User: The target is the NADPH-dependent F420 reductase from Streptomyces.

Target sequence: MHAATAVGAAAAGEFAVVAVPLKVVNDMPVQQLAGKIVLDTNNYMIWRDGNIPAIDSGEETVHELRQEHLPRSNVVKAFTHIQAPRITMAGRVAGTPGRLALSASSDFPEAVELVTRLYDQFGFDTVDNSPLSESWRSGPGQPAWNAHEHQSRDELIANFAKARRTA

Starting minibinder: SFIFAFLAEVYDPDDDDDYYRLIEVDPDGRIVSLMVEDEDTFKLISSDRFDPDENDLFSAFKKAIEKYKIDLN

Predicted complex (target, then binder):
Amino acid sequence: MHAATAVGAAAAGEFAVVAVPLKVVNDMPVQQLAGKIVLDTNNYMIWRDGNIPAIDSGEETVHELRQEHLPRSNVVKAFTHIQAPRITMAGRVAGTPGRLALSASSDFPEAVELVTRLYDQFGFDTVDNSPLSESWRSGPGQPAWNAHEHQSRDELIANFAKARRTA
Amino acid sequence: SFIFAFLAEVYDPDDDDDYYRLIEVDPDGRIVSLMVEDEDTFKLISSDRFDPDENDLFSAFKKAIEKYKIDLN
Repeated sequence: MHAATAVGAAAAGEFAVVAVPLKVVNDMPVQQLAGKIVLDTNNYMIWRDGNIPAIDSGEETVHELRQEHLPRSNVVKAFTHIQAPRITMAGRVAGTPGRLALSASSDFPEAVELVTRLYDQFGFDTVDNSPLSESWRSGPGQPAWNAHEHQSRDELIANFAKARRTA
Repeated sequence: SFIFAFLAEVYDPDDDDDYYRLIEVDPDGRIVSLMVEDEDTFKLISSDRFDPDENDLFSAFKKAIEKYKIDLN
């Protein structure tokens, strides 16, 4: 499998949001997502999703595996530590003291750039936690995830420094 | 203008089963196509078979698109 190229560096205004678990791998619309930046919002939880040996061993991260599933897309981990109703309620204008922050992780800088613009328009600052191999820092059980969206940019950075890989 | 896609898991009460939907949405938050996975092929189905309340994230994104009139340029 190959990471998607920047050829589809998505026509400017096109992206996809994926909100399905990793077990969907055989049913993914790979062709319909090709050439798009794909926001993967999924969290992996063993008690819900079962065991995935490559992830459980630490051999790769959840979102690296998603990128392998979507080789013609530019995957970015996004919106993984915010409660859905808060997306329209918790944002503040840029420059507001204590503005809340969300993380983005990708192997593709243009995907992080898109998410950064989306986060800003929704009222959030961004902390870039790339590449995808580092995306475990925002996973379930880590300090950043446990804080959900209730953290400023500086607090989110500090929470990433506290993160410890459990596998 | 633009179209974005949203891949979501949606419960279908008529079949008492979960389905994966590929939903294309315009910048005003309107659903412009709705497809369901069937044997590695997505087929268009009626939009009134999709209940956005069964996927909180989709509902939140649709509301945010409408509220903020997002600018992808």

Reply: All structures and binding effects here are computed, and only experiments could confirm them.

User: What does p.Leu22Asp/p.Phe61Ile/p.Lys63Ala/p.Tyr68Leu do to the binder?

Reply: Computed binding goes down, and no reliable pose emerges. Binder Phe61 lay against target Val17, Phe79 and Phe122, Tyr68 against Phe122, and Leu22 against Gln32. Removing the rings may leave that hydrophobic patch underfilled. The starting sequence remains the working design.

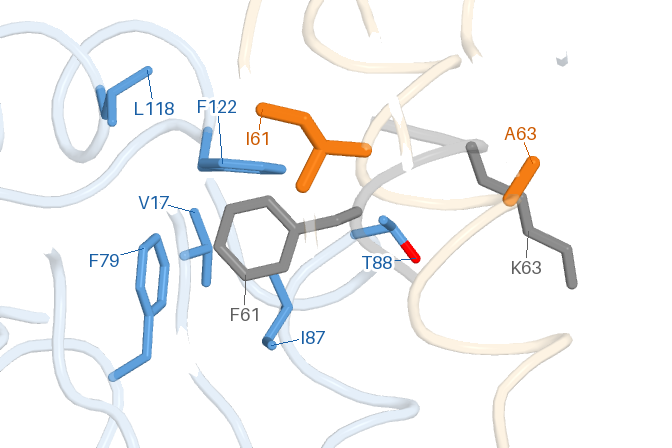
Binder p.Phe61Ile/p.Lys63Ala near target Val17, Phe79, Thr88 and Phe122, with old side chains gray, new ones orange and target residues blue. The close-ups each come from a single predicted structure, whose polar contacts are dashed; the text goes by what most predictions agree on, which may be fewer bonds.

User: And p.Ile3Leu/p.Phe42Lys/p.Ala64Gln?

Reply: The modelled interface improves, making this the working design. In the binder's helix, Ala64 touched only target Phe122. The longer, polar glutamine also reaches Thr88 and hydrogen-bonds to the Ile87 backbone, plausibly outweighing position 42's lost contact with target Pro29. Binder Leu3 remains peripheral.

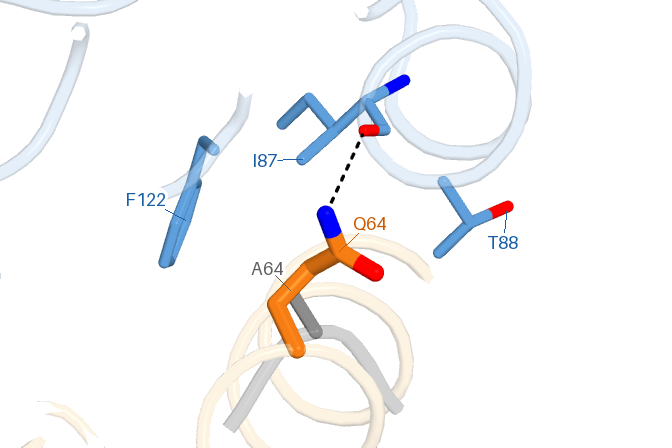
Binder p.Ala64Gln beside target Ile87, Thr88 and Phe122.

User: How does p.Phe2Val/p.Tyr20Phe/p.Asp56Glu/p.Tyr68Asn fare?

Reply: Computed binding goes up, and all four are kept. Binder Val2 trades target Phe15 for Ala12 and Gly13. Phe20, in the binder's second strand, keeps target Val20 and Val24 and exchanges Pro21 for Asp27. Binder Asn68 hydrogen-bonds to the backbone of target Gln121, which tyrosine merely grazed. Their individual contributions cannot be separated.

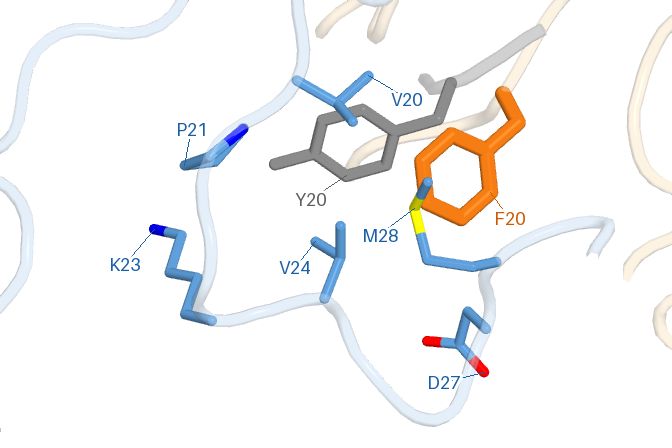
Binder p.Tyr20Phe near target Val20, Pro21, Val24 and Asp27.

User: What about p.Phe4Asn/p.Glu9Tyr/p.Lys63Tyr/p.Ile70Tyr?

Reply: The modelled interface deteriorates sharply, leaving no trustworthy pose, so the mutant is dropped. Binder Phe4 covered target Phe15, which small, polar asparagine probably does poorly. Tyrosine may also crowd binder position 70, where isoleucine fitted against target Leu118, Gln121 and Phe122.

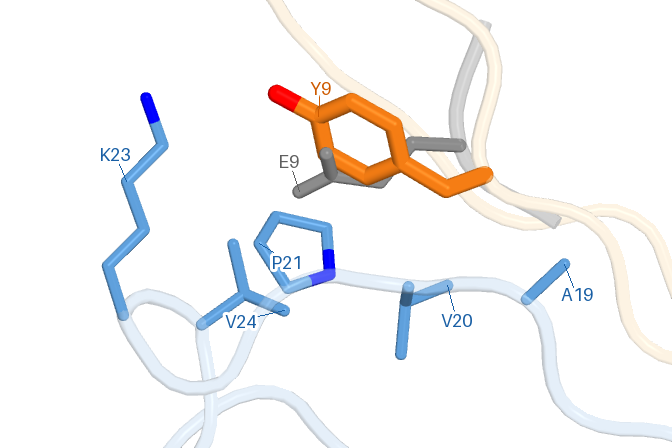
Binder p.Glu9Tyr near target Val20, Pro21 and Val24.

User: What happens with p.Phe6Tyr/p.Leu7Phe/p.Ala60Leu?

Reply: Computed binding goes down steeply, with no dependable pose, and the working design stands. In the binder's first strand, Leu7 made backbone hydrogen bonds to target Val17 and Ala19 while contacting Val18, Met28 and Pro29. Binder Phe6 and Ala60 also lay against the target, so the added bulk may not fit.

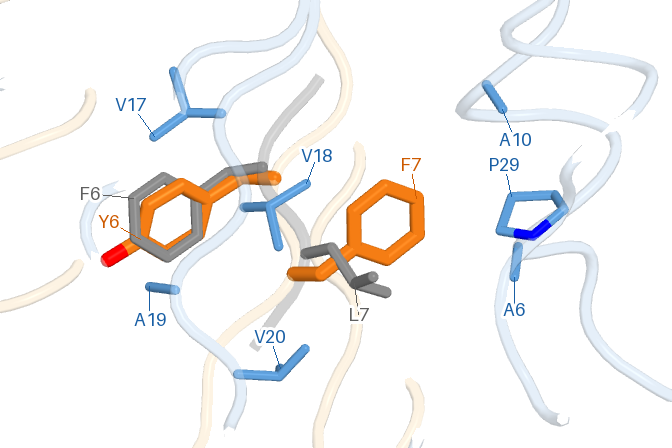
Binder p.Leu7Phe/p.Phe6Tyr near target Val17, Val18, Ala19 and Pro29.

User: And p.Val2His/p.Ala60His/p.Gln64Ile?

Reply: This is rejected too: the modelled interface deteriorates badly, and its placement is uncertain. Isoleucine's side chain cannot reproduce binder Gln64's hydrogen bonds to the backbone of target Ile87 and Phe122. Histidine may be too large where binder Ala60 met target Ala84 and Ile87.

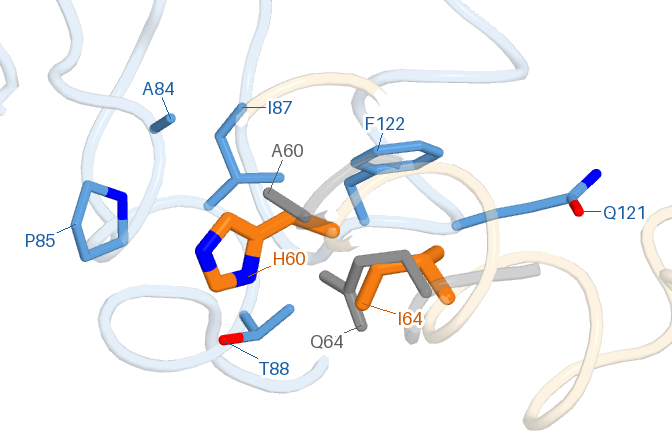
Binder p.Gln64Ile/p.Ala60His near target Ala84, Ile87, Thr88 and Phe122.

User: What does p.Val2Glu/p.Leu7Gln do?

Reply: Computed binding goes down a long way, without a credible pose, so neither is kept. Binder Val2 touched target Ala12 and Gly13, while Leu7 sat among Val18, Val20, Met28 and Pro29. Polar replacements are probably costly to bury there.

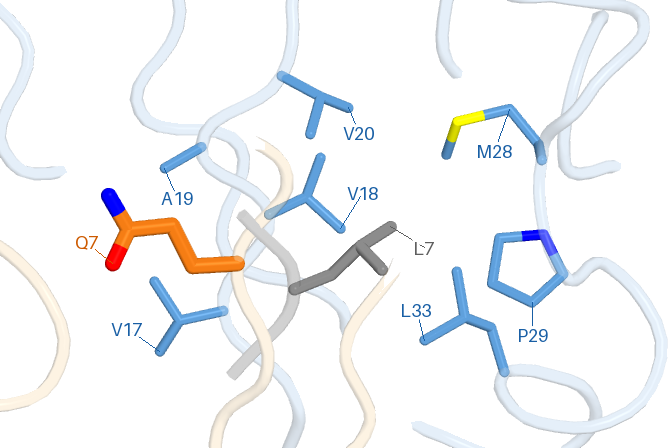
Binder p.Leu7Gln, overlaid on the earlier pose, near target Val18, Val20, Met28 and Pro29.

User: How about p.Pro27Arg/p.Ile65Val?

Reply: The modelled interface improves, and this becomes the working design. Binder loop residue Pro27 had no stable contact, whereas the long, positive arginine forms a salt bridge with target Glu14. That may offset losses: binder Val65 no longer reaches target Phe122, and binder Asn68 gives up its hydrogen bond.

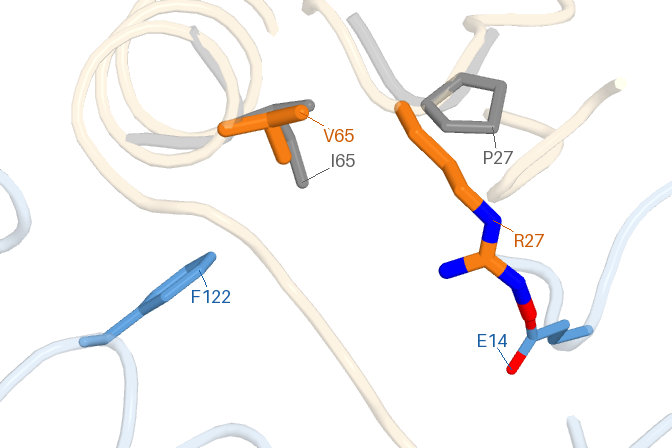
Binder p.Pro27Arg/p.Ile65Val with target Glu14 and Phe122.

User: And p.Ala5Lys/p.Glu39Arg?

Reply: Computed binding goes up, so both carry forward. Binder Lys5 keeps alanine's backbone pairing with target Phe15 and Val17, adds contact with Ala16 and Lys36, and hydrogen-bonds to Gln32. These gains seem to outweigh the like charge of target Lys36. Position 39 makes no lasting contact either way.

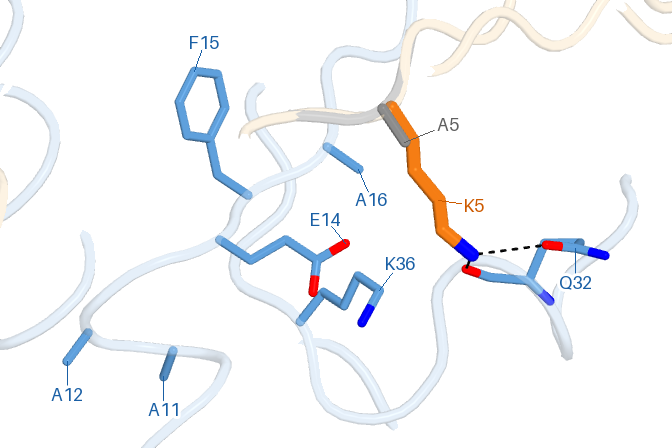
Binder p.Ala5Lys near target Ala16, Gln32 and Lys36.

User: What comes of p.Asn68His/p.Asp71Phe?

Reply: The modelled interface deteriorates severely, no pose is convincing, and the mutant is discarded. Binder Asn68 only brushed target Gln121, and Asp71 bonded to it through the binder's backbone, so the contacts do not explain this.

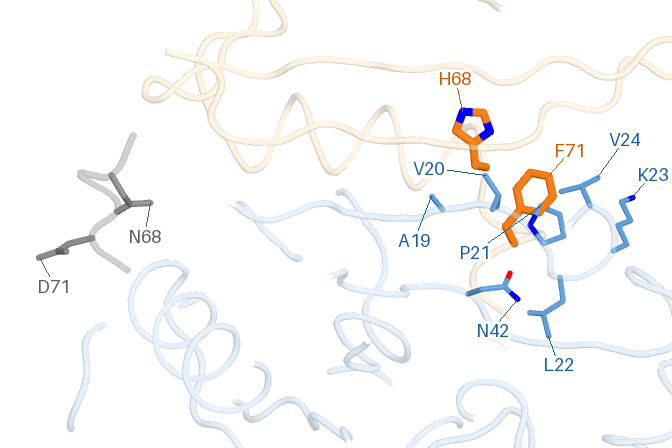
Binder p.Asp71Phe/p.Asn68His, overlaid on the earlier pose, with target Val20, Pro21 and Leu22.

User: And p.Leu3Val/p.Asp18Asn/p.Phe61Val/p.Gln64Lys?

Reply: Computed binding goes down heavily, with no reliable pose, so the working design stays. Valine probably cannot span target Val17, Phe79 and Phe122 as binder Phe61 did. The substitutions also risk binder Gln64's hydrogen bonds and Leu3's contact with target Phe15.

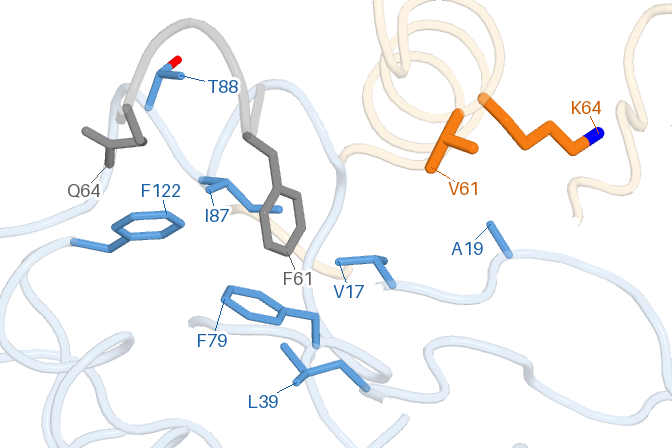
Binder p.Phe61Val/p.Gln64Lys, overlaid on the earlier pose, near target Val17, Phe79, Ile87 and Phe122.

User: What about p.Leu7Tyr/p.Leu44Met/p.Gln64Glu/p.Asn73Asp?

Reply: The modelled interface deteriorates, and the mutant is set aside. Binder Tyr7 preserves the strand pairing and hydrogen-bonds to target Asp27's backbone, but loses Val18. Binder Met44 leaves target Pro29. Binder Glu64 lacks glutamine's hydrogen bonds, probably because a carboxylate cannot donate to backbone carbonyls. New salt bridges from binder Arg39 and Lys42 to target Asp27 apparently do not compensate.

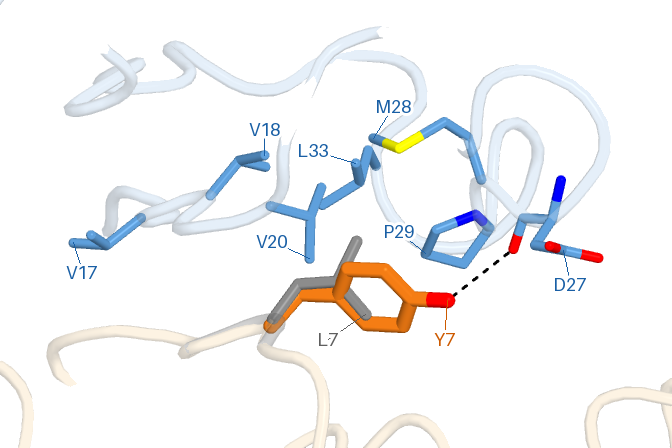
Binder p.Leu7Tyr near target Val18, Asp27, Met28 and Pro29.

User: How does p.Leu7Phe/p.Glu9Gln/p.Glu56Ile/p.Phe61Ile do?

Reply: Computed binding goes down markedly, so it is not adopted. The pose changes and the strand slips: binder Gln9 takes over Leu7's pairing with target Val17 and Ala19, while Phe7 pairs with Phe15 and Val17. Glutamine thus lands by hydrophobic target Val20 and Met28, likely a poorer match. Binder Ile61 loses target Val17 and Phe122.

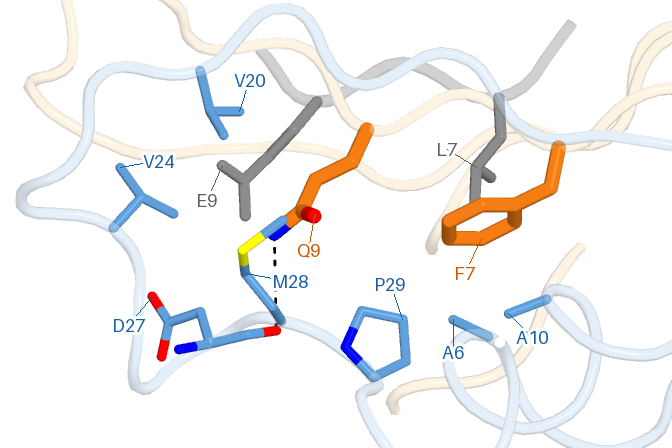
Binder p.Leu7Phe/p.Glu9Gln, with the old binder overlaid on the new pose, near target Ala10, Val20, Met28 and Pro29.

User: And p.Glu9Leu/p.Ile70Val?

Reply: The modelled interface deteriorates greatly, with no well-defined pose, and neither is retained. Binder Glu9 hardly touched the target, while Ile70 rested on target Leu118 and Phe122. Valine may fit less well, but the contacts scarcely explain so large a loss.

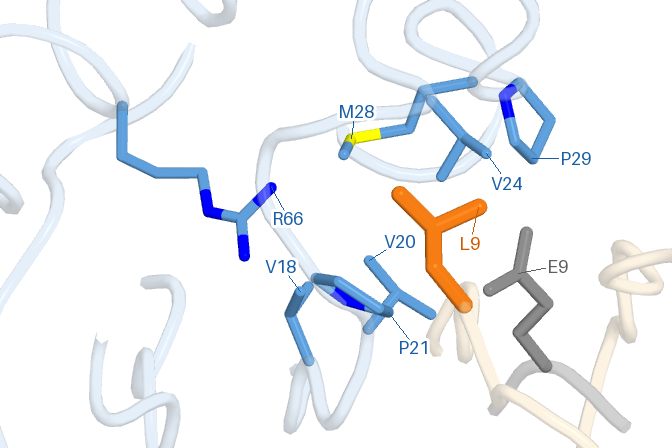
Binder p.Glu9Leu, overlaid on the earlier pose, near target Val20, Val24 and Met28.

User: What does p.Lys5Asn/p.Leu44Met/p.Gln64Phe give?

Reply: A large loss: computed binding goes down, and the working design holds. Binder Asn5 keeps the strand pairing but hydrogen-bonds to target Lys36 instead of Gln32. Binder Met44 again loses target Pro29. Binder Phe64 touches target Gln121 and Phe122 but makes no hydrogen bonds, suggesting that bulk cannot replace the amide.

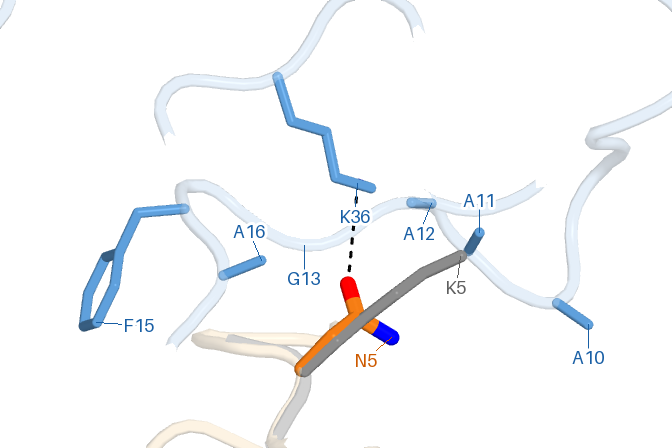
Binder p.Lys5Asn near target Phe15, Ala16 and Lys36.

User: And p.Lys5Phe/p.Leu22Val/p.Phe61His/p.Leu72Ile?

Reply: The modelled interface deteriorates drastically, no pose is dependable, and the mutant is dropped. Phenylalanine cannot make binder Lys5's side-chain hydrogen bonds, and histidine is probably too polar for Phe61's patch. Isoleucine's branching may also disturb binder Leu72's fit against target Phe15, Leu114, Arg117 and Leu118.

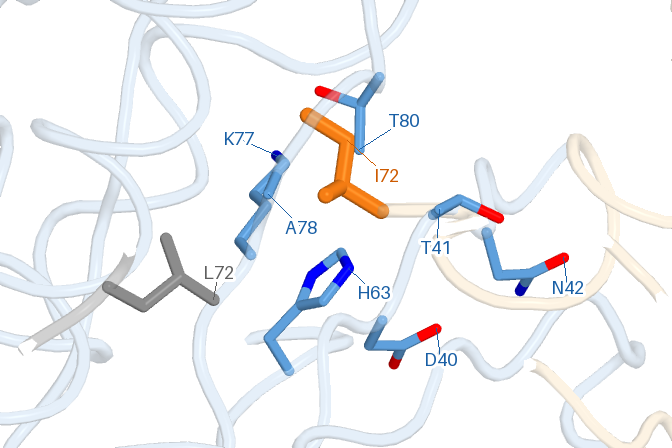
Binder p.Leu72Ile, overlaid on the earlier pose, with target Thr41, His63 and Lys77.

User: Which design is best overall?

Reply: The working design reached with p.Ala5Lys/p.Glu39Arg. Its computed binding is far above the start's, and its interface is confidently predicted.

Final sequence: SVLFKFLAEVYDPDDDDDYFRLIEVDRDGRIVSLMVEDRDTKKLISSDRFDPDENELFSAFKKQVEKNKIDLN

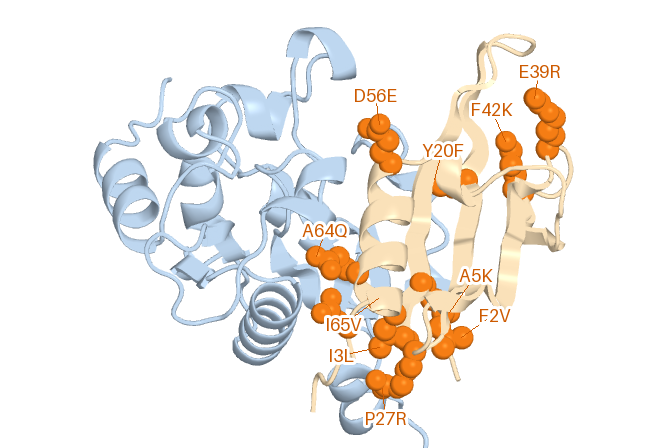
The final complex, target pale blue and binder pale orange, with side chains that differ from the start as orange spheres.

User: What does this target want from a binder?

Reply: Substitutions always came in groups, so single-position preferences are inferences. The predictions favor a binder strand whose positions 3, 5 and 7 pair with the backbone of target Phe15, Val17 and Ala19. Its side chains should include phenylalanines at 4 and 6, lysine at 5 reaching target Gln32, and leucine at 7 against target Val18, Met28 and Pro29, flanked by binder Phe20 and Leu44.

In the binder's helix, they favor small Ala60, aromatic Phe61 against target Val17, Phe79 and Phe122, and Gln64 hydrogen-bonding to the target backbone. Binder Ile70 and Leu72 cover the hydrophobic surface around target Leu118. Binder Arg27 may help, though it ends up bonded to target Gly13's backbone rather than Glu14.

The predictions argue against aromatic or polar residues at binder position 7, bulk at 60, smaller or more polar residues at 61, and losing the amide at 64.